Biochemist: The target is a YlxR family protein from an unclassified Spiroplasma.

Target sequence: MAKQKLVYRQCIVTKVVVLRSELIRVVKTKQEQVLVDLNYCLAGKGAYVKREVAIIEKMQKKQLLEKIFKTQIVDNIYLLLLKVVKEQEHSN

Starting minibinder: GEEEEEEEDDDGDWIVIFDDDNGTVYIERGDRTWKLSRRKARRFRELYENNATSEEIAALLNLFIREIKKAQ

A model of the two together, with the target as the first chain:
């Protein structure tokens, strides 16, 4: 006798709710740091984006992370997100 | 733009729960829980049991979310 849970979150670019594992989490911690949370384990406010290069580039052009977190976002965050998506081709 | 604030934000999980004992499906968001009608639960369960893409299950969930917001 089992219950199965599927966890869904909204993508901040498309505004569509999808399975969380299909999204990358970016978190703003209580120390006001913005970090990529690959394992969905860091405490803080999360923003979720689809694992697609075009969607991440659109997020960057529109500065959506800056709007959501109301803080400056260093370009390294966007570059890391793109790197993670490109590496997902043969693993998570 | 005449509206400045949106009530729709992304700070909460939507959780779909499949109860294998009785075929019931629940949707949870924060404190709220909805037990789906028998017909809706069957639709979700059919997709889940057939290993359908997460996209198809998500489509049903997004329709459900739209209906809840419309009912408010």
């Amino acid at each position: 006798m089992a219950k199965q849970k599927l966890v869904y979150r909204q993508c901040i670019v498309t505004k569509v709710v999808v399975l969380r594992s299909e999204l990358i989490r970016v978190v703003k911690t209580k120390q006001e740091q913005v970090l990529v949370d690959l394992n969905y384990c860091l405490a803080g406010k999360g923003a979720y984006v689809k694992r697609e290069v075009a969607i991440i580039e659109k997020m960057q052009k529109k500065q959506l992370l800056e709007k959501i977190f109301k803080t400056q976002i260093v370009d390294n965050i966007y570059l890391l997100l793109l790197k993670v998506v490109k590496e997902q081709e043969h693993s998570n | 733009g005449e509206e400045e604030e949106e009530e729709e934000d992304d700070d909460g999980d939507w959780i779909v729960i499949f109860d294998d004992d009785n075929g019931t499906v629940y949707i949870e968001r924060g404190d709220r829980t909805w037990k789906l009608s028998r017909r809706k639960a069957r639709r979700f369960r059919e997709l889940y049991e057939n290993n359908a893409t997460s996209e198809e299950i998500a489509a049903l969930l997004n329709l459900f979310i739209r209906e809840i917001k419309k009912a408010q």

All structures and binding effects here are computed predictions, not measurements.

How does the binder fare with F18→Y + S54→F?

Structural biologist: Binder F18, on the first strand, pairs its backbone with target Q4 and rests against L6. Binder S54, on the second helix, touches target L19 and hydrogen-bonds to E22. The design ranks worse than the start, our reference. The tyrosine keeps the pairing but loses target L6, while the phenylalanine keeps L19 but cannot hydrogen-bond to E22. That missing bond may contribute.

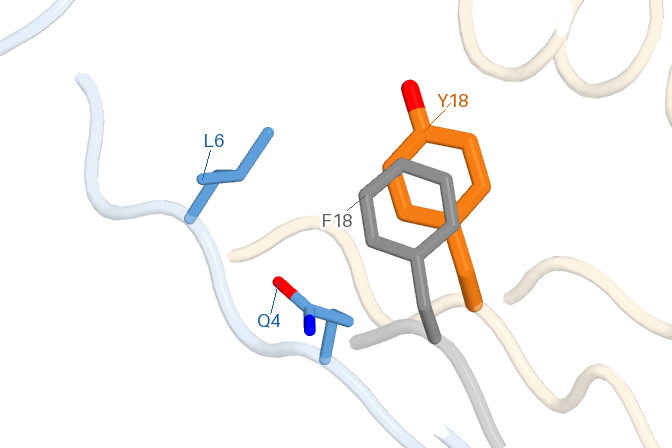
Binder edit F18→Y near target Q4 and L6, with the old side chain gray, the new one orange and target residues blue. These views use one predicted model apiece and draw its polar contacts as dashes; the text counts only contacts that most of the models share.

Biochemist: What about D13→Y + I57→V?

Structural biologist: The binder's loop residue D13 touches target V7 and forms a salt bridge with R9, and its I57, on the second helix, meets target L6. Predicted binding is weaker. The tyrosine retains only packing against target R9, and the shorter valine just grazes Y8, so reduced packing at either site could be responsible.

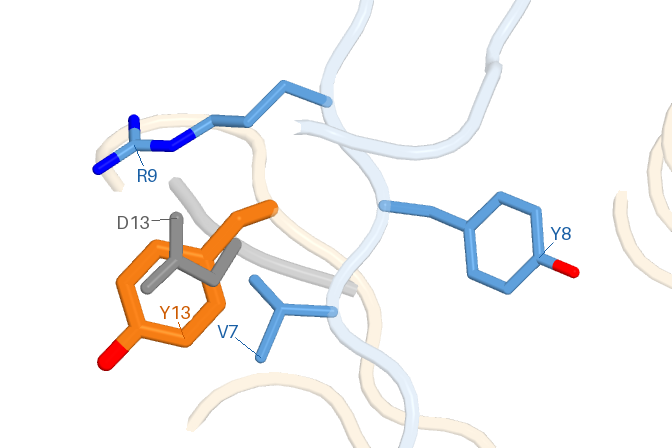
Binder edit D13→Y beside target V7, Y8 and R9.

Biochemist: And D13→S + I65→L?

Structural biologist: Binder D13 again starts against target V7 and R9, while I65, on the binder's second helix, touches target V17. This ranks worse. Serine hydrogen-bonds to target R9 but gives up V7 and the salt bridge; leucine still reaches V17. Several other contacts change too, leaving the cause uncertain.

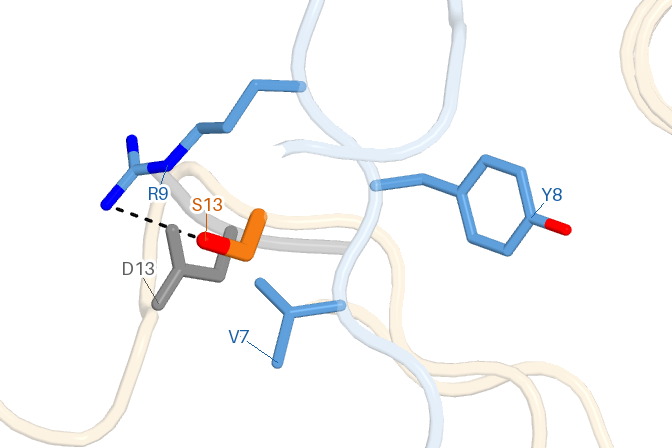
Binder edit D13→S beside target V7, Y8 and R9.

Biochemist: What happens with V16→Y + S54→N?

Structural biologist: The binder's strand residue V16 pairs with the backbone of target L6 and leans on Y8, and its S54 contacts target L19 and E22. The design ranks worse. Tyrosine preserves the valine's contacts, but asparagine drops the bond to target E22, and binder F18 and I57 come away from target L6. The larger side chains may push their neighbors out of position.

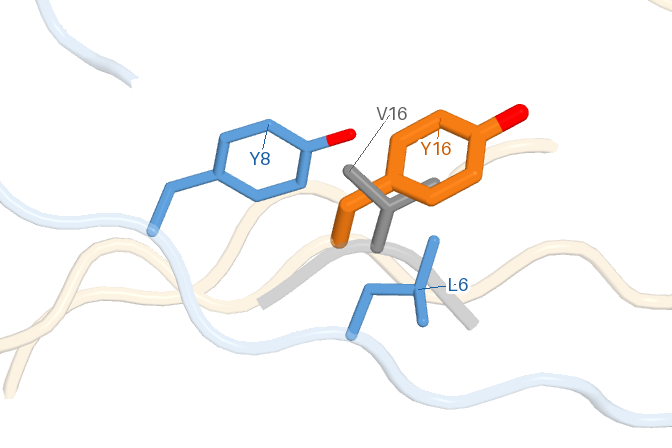
Binder edit V16→Y with target L6 and Y8.

Biochemist: How about I17→Q + A58→F?

Structural biologist: On the binder's strand, I17 lies along target K3 and K5; on its second helix, A58 touches target Y8. Predicted binding comes out weaker. Glutamine only brushes the target. Phenylalanine spreads over target Y8, V18, L19 and E22, but binder S54 loses its hold on the last two. The ring seems to gain contacts at the serine's expense.

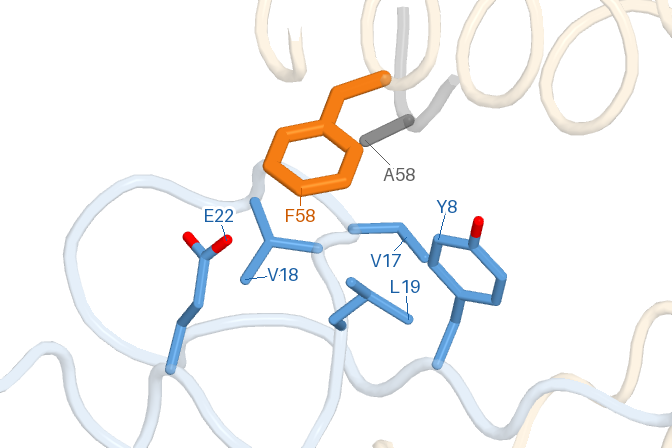
Binder edit A58→F among target Y8, V17, V18, L19 and E22.

Biochemist: What does D10→G + I17→A do?

Structural biologist: The backbone of binder loop residue D10 hydrogen-bonds to target R9, and binder I17 spans target K3 and K5. The ranking is about the same, so the start remains the reference. Glycine makes no lasting contact, and alanine keeps only target K5. Gains elsewhere, including a salt bridge from binder E28 to that lysine, may offset the losses.

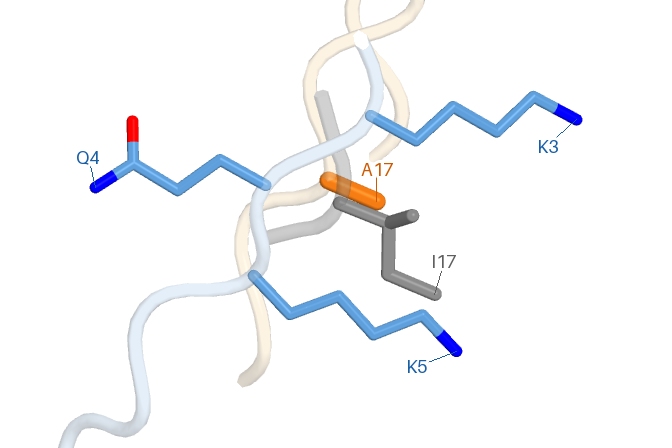
Binder edit I17→A alongside target K3, Q4 and K5.

Biochemist: And E6→P + D13→R?

Structural biologist: Binder E6 sits in a loop without steady target contact, whereas D13 has its salt bridge to target R9 and touches V7. This design ranks better and becomes the reference. Proline also stays clear of the target. Arginine lies against target V7 and R9, despite sharing the latter's positive charge. Its long chain preserves the V7 contact that tyrosine and serine lose, so packing may matter more than charge here. Proline might stiffen the loop, but the contacts do not explain the gain.

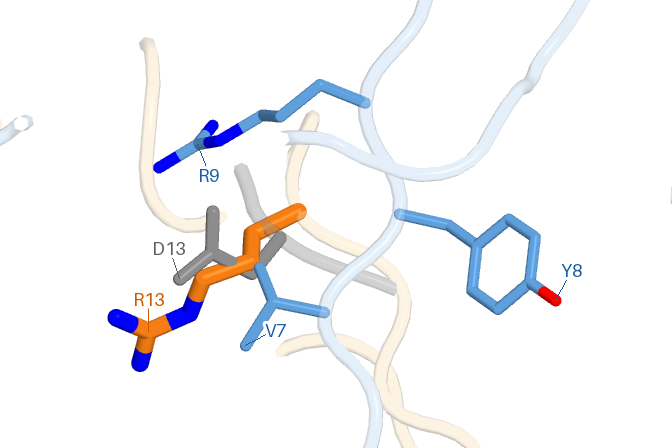
Binder edit D13→R beside target V7, Y8 and R9.

Biochemist: What comes of I15→K + F18→M?

Structural biologist: Both are on the binder's strand, I15 touching target K5, and F18 engaging target Q4 and L6. Predicted binding is weaker. The pose shifts: methionine pairs with the backbone of target L6 instead of Q4, and lysine takes over target V7 and R9 from binder R13. The strand appears to slip into a less favorable register.

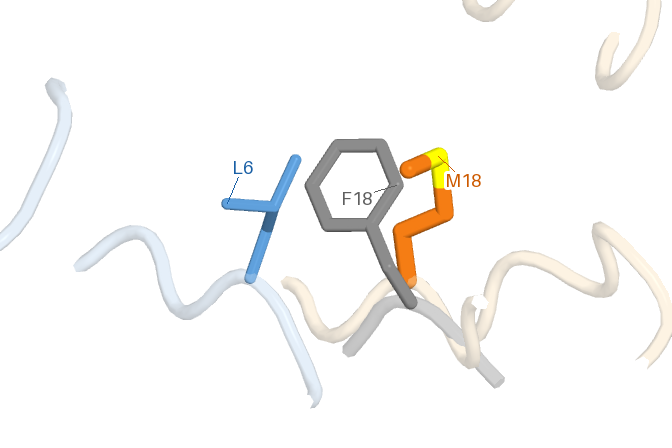
Binder edit F18→M near target L6, with the old binder overlaid on the new pose.

Biochemist: How does E8→D + L61→F compare?

Structural biologist: In this reference, binder loop residue E8 forms a salt bridge with target K45, and L61, on the binder's second helix, touches target Y8. Predicted binding is essentially unchanged, and neither edit is kept. Aspartate bridges to target R25 while touching K45, and phenylalanine reaches both Y8 and V17. These look like comparable alternatives to the old contacts.

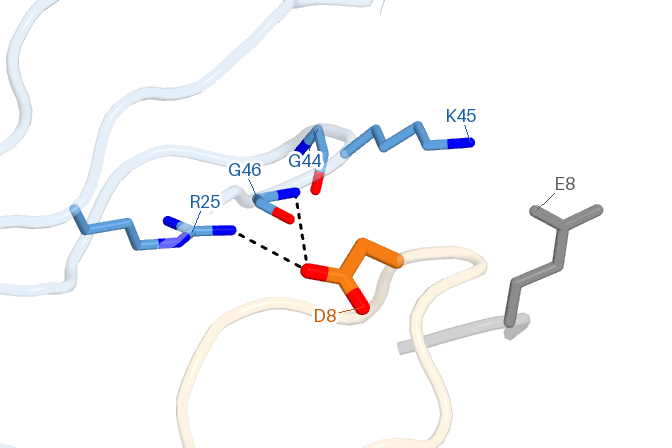
Binder edit E8→D near target R25 and K45, with the old binder overlaid on the new pose.

Biochemist: What about D11→H + I17→T?

Structural biologist: Binder D11, in a loop, has no stable partner on the target, and binder I17 currently touches only target K5. Predicted binding is stronger, making this the reference. Histidine grazes target Q10, threonine contacts both K3 and K5, and binder E8 gains a salt bridge to target R9. Threonine is branched like isoleucine, which suits a strand, and its polarity may suit the neighboring lysines, though either edit could supply the gain.

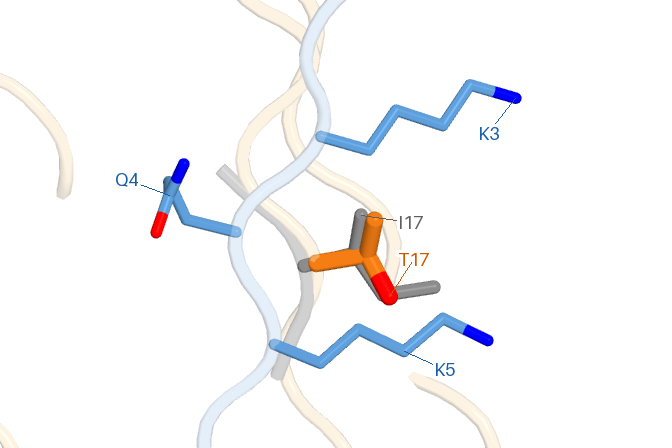
Binder edit I17→T alongside target K3, Q4 and K5.

Biochemist: And T17→Y + I65→W?

Structural biologist: Binder T17 rests on target K3 and K5, and binder I65 on target V17. The result ranks worse. The pose moves, tyrosine keeps only target K5, and the new tryptophan finds no steady contact. Binder W14 also leaves target V17, suggesting that one or both new rings are too bulky for the original fit.

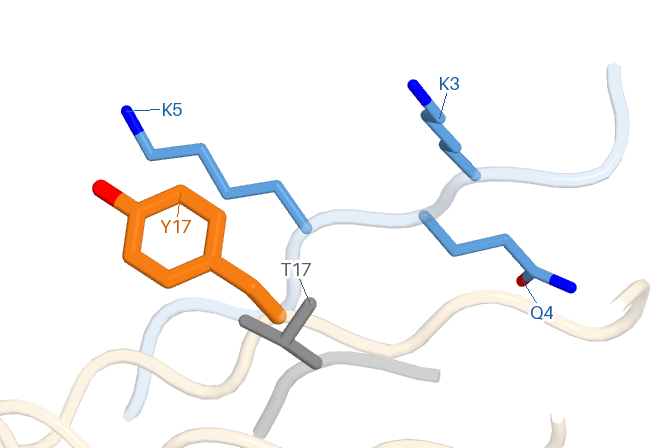
Binder edit T17→Y alongside target K3, Q4 and K5.

Biochemist: What happens with E8→D + W14→I?

Structural biologist: Binder E8 now bridges to target R9, while the binder's strand residue W14 pairs with the backbone of target Y8 and covers V17. This design ranks far worse. Aspartate loses touch with the target, yet isoleucine keeps the pairing and contacts both Y8 and V17. Since E8→D is tolerated earlier, I suspect the loss of tryptophan's broad ring, but that comparison involves a different reference and partner edit.

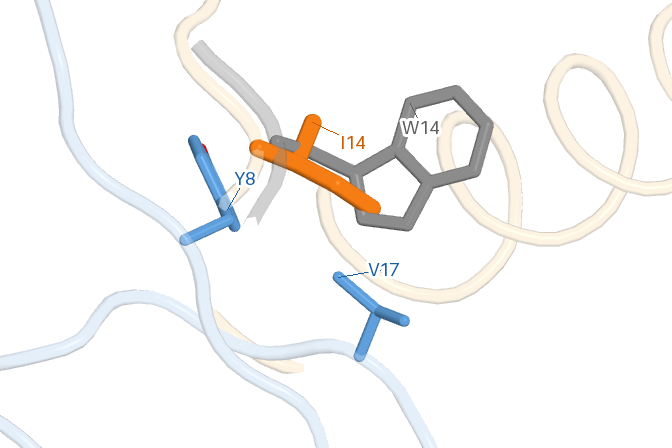
Binder edit W14→I with target Y8 and V17.

Biochemist: How does E7→P + G12→P fare?

Structural biologist: These binder loop residues only skim the target, E7 at G44 and K45, and G12 at Y8, R9 and Q10. Predicted binding weakens. Binder P7 has no persistent contact, and P12 just brushes target R9. Proline restricts the backbone, especially in place of glycine, so the loop may lose a useful shape.

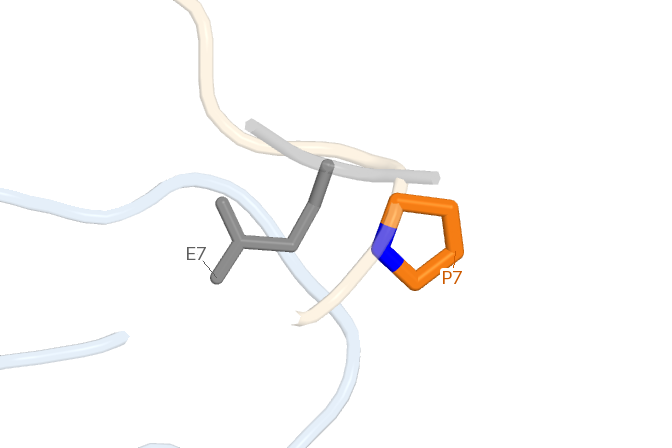
Binder edit E7→P, with the old binder overlaid on the new pose and no target residue near enough to draw.

Biochemist: What about T17→S + D19→Y?

Structural biologist: Along the binder's strand, T17 touches target K3 and K5, and D19 touches target K3. The ranking hardly moves, and the reference stays. Serine makes only glancing contact, while tyrosine reaches target M1 as well as K3, so one may compensate for the other.

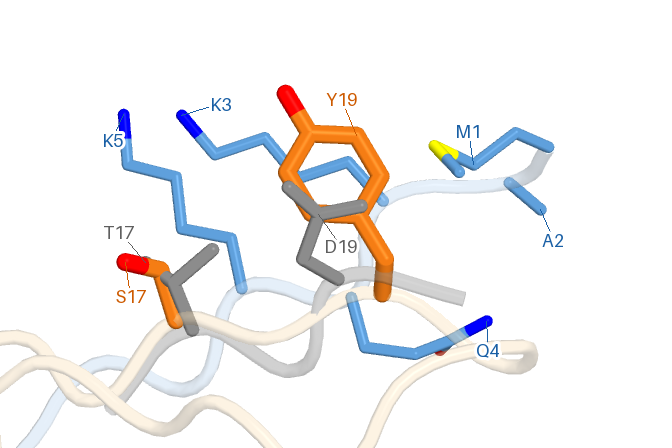
Binder edits T17→S + D19→Y along target M1 through K5.

Biochemist: And D21→A + Y48→V?

Structural biologist: Binder loop residue D21 touches target M1, and Y48, on the binder's first helix, lies against target Q4 and L6. Predicted binding stays about level, so neither edit carries forward. Alanine still meets target M1, but valine has no steady contact, and binder E8 loses its bridge to target R9. That bridge and the tyrosine's packing may both be dispensable here.

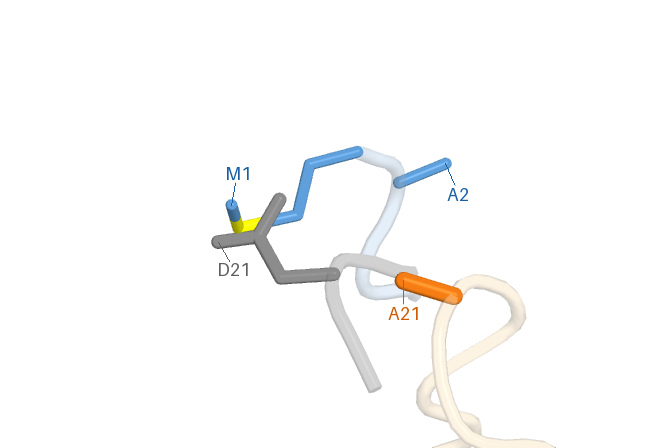
Binder edit D21→A near target M1 and A2.

Biochemist: What does F18→L + D20→N do?

Structural biologist: Binder F18 pairs with the backbone of target Q4 and touches L6; binder D20, in the following loop, pairs with and rests against target A2. The design ranks better and becomes the reference. Both pairings survive, asparagine adds a hydrogen bond to the backbone of target M1, and binder A58 gains target V18. Unlike aspartate, asparagine has a side-chain hydrogen-bond donor, which may help, though the edits are not separated. Leucine loses target L6 just as tyrosine does, so that contact appears optional.

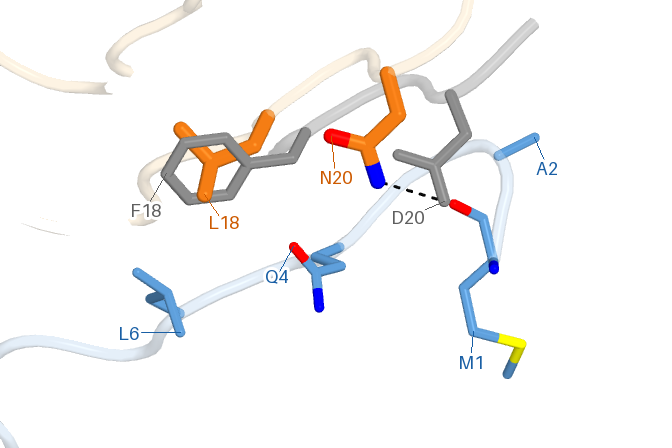
Binder edits F18→L + D20→N with target M1, A2, Q4 and L6.

Biochemist: Which design is best overall?

Structural biologist: That one, carrying E6→P + D11→H + D13→R + I17→T + F18→L + D20→N. It ranks far better than the start, and its interface is predicted with confidence.

Final sequence: GEEEEPEEDDHGRWIVTLDNDNGTVYIERGDRTWKLSRRKARRFRELYENNATSEEIAALLNLFIREIKKAQ

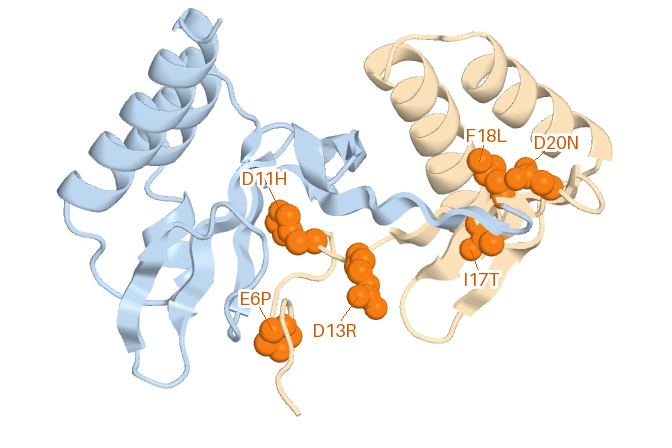
The final complex, with the target pale blue, the binder pale orange and side chains that differ from the start as orange spheres.

Biochemist: So what does this target want from a binder?

Structural biologist: The predictions favor a strand and adjoining loop held in register, with binder positions 14, 16, 18 and 20 pairing backbone to backbone with target Y8, L6, Q4 and A2. Along that stretch they favor arginine at 13 reaching target V7 and R9, tryptophan at 14 over target V17, branched residues at 15 through 17, leucine at 18 and a hydrogen-bond donor at 20.

On the binder's second helix, they favor serine at 54 bonding to target E22, a small residue at 58, hydrophobic side chains at 61 and 65 against target Y8 and V17, and asparagine at 62 bonding to the backbone of target V17.

They disfavor designs that replace binder W14, break the bond to target E22, put prolines at binder positions 7 and 12, or place aromatic rings at 13, 16, 17, 54, 58 or 65. Because the edits come in pairs, each single-position preference remains an inference.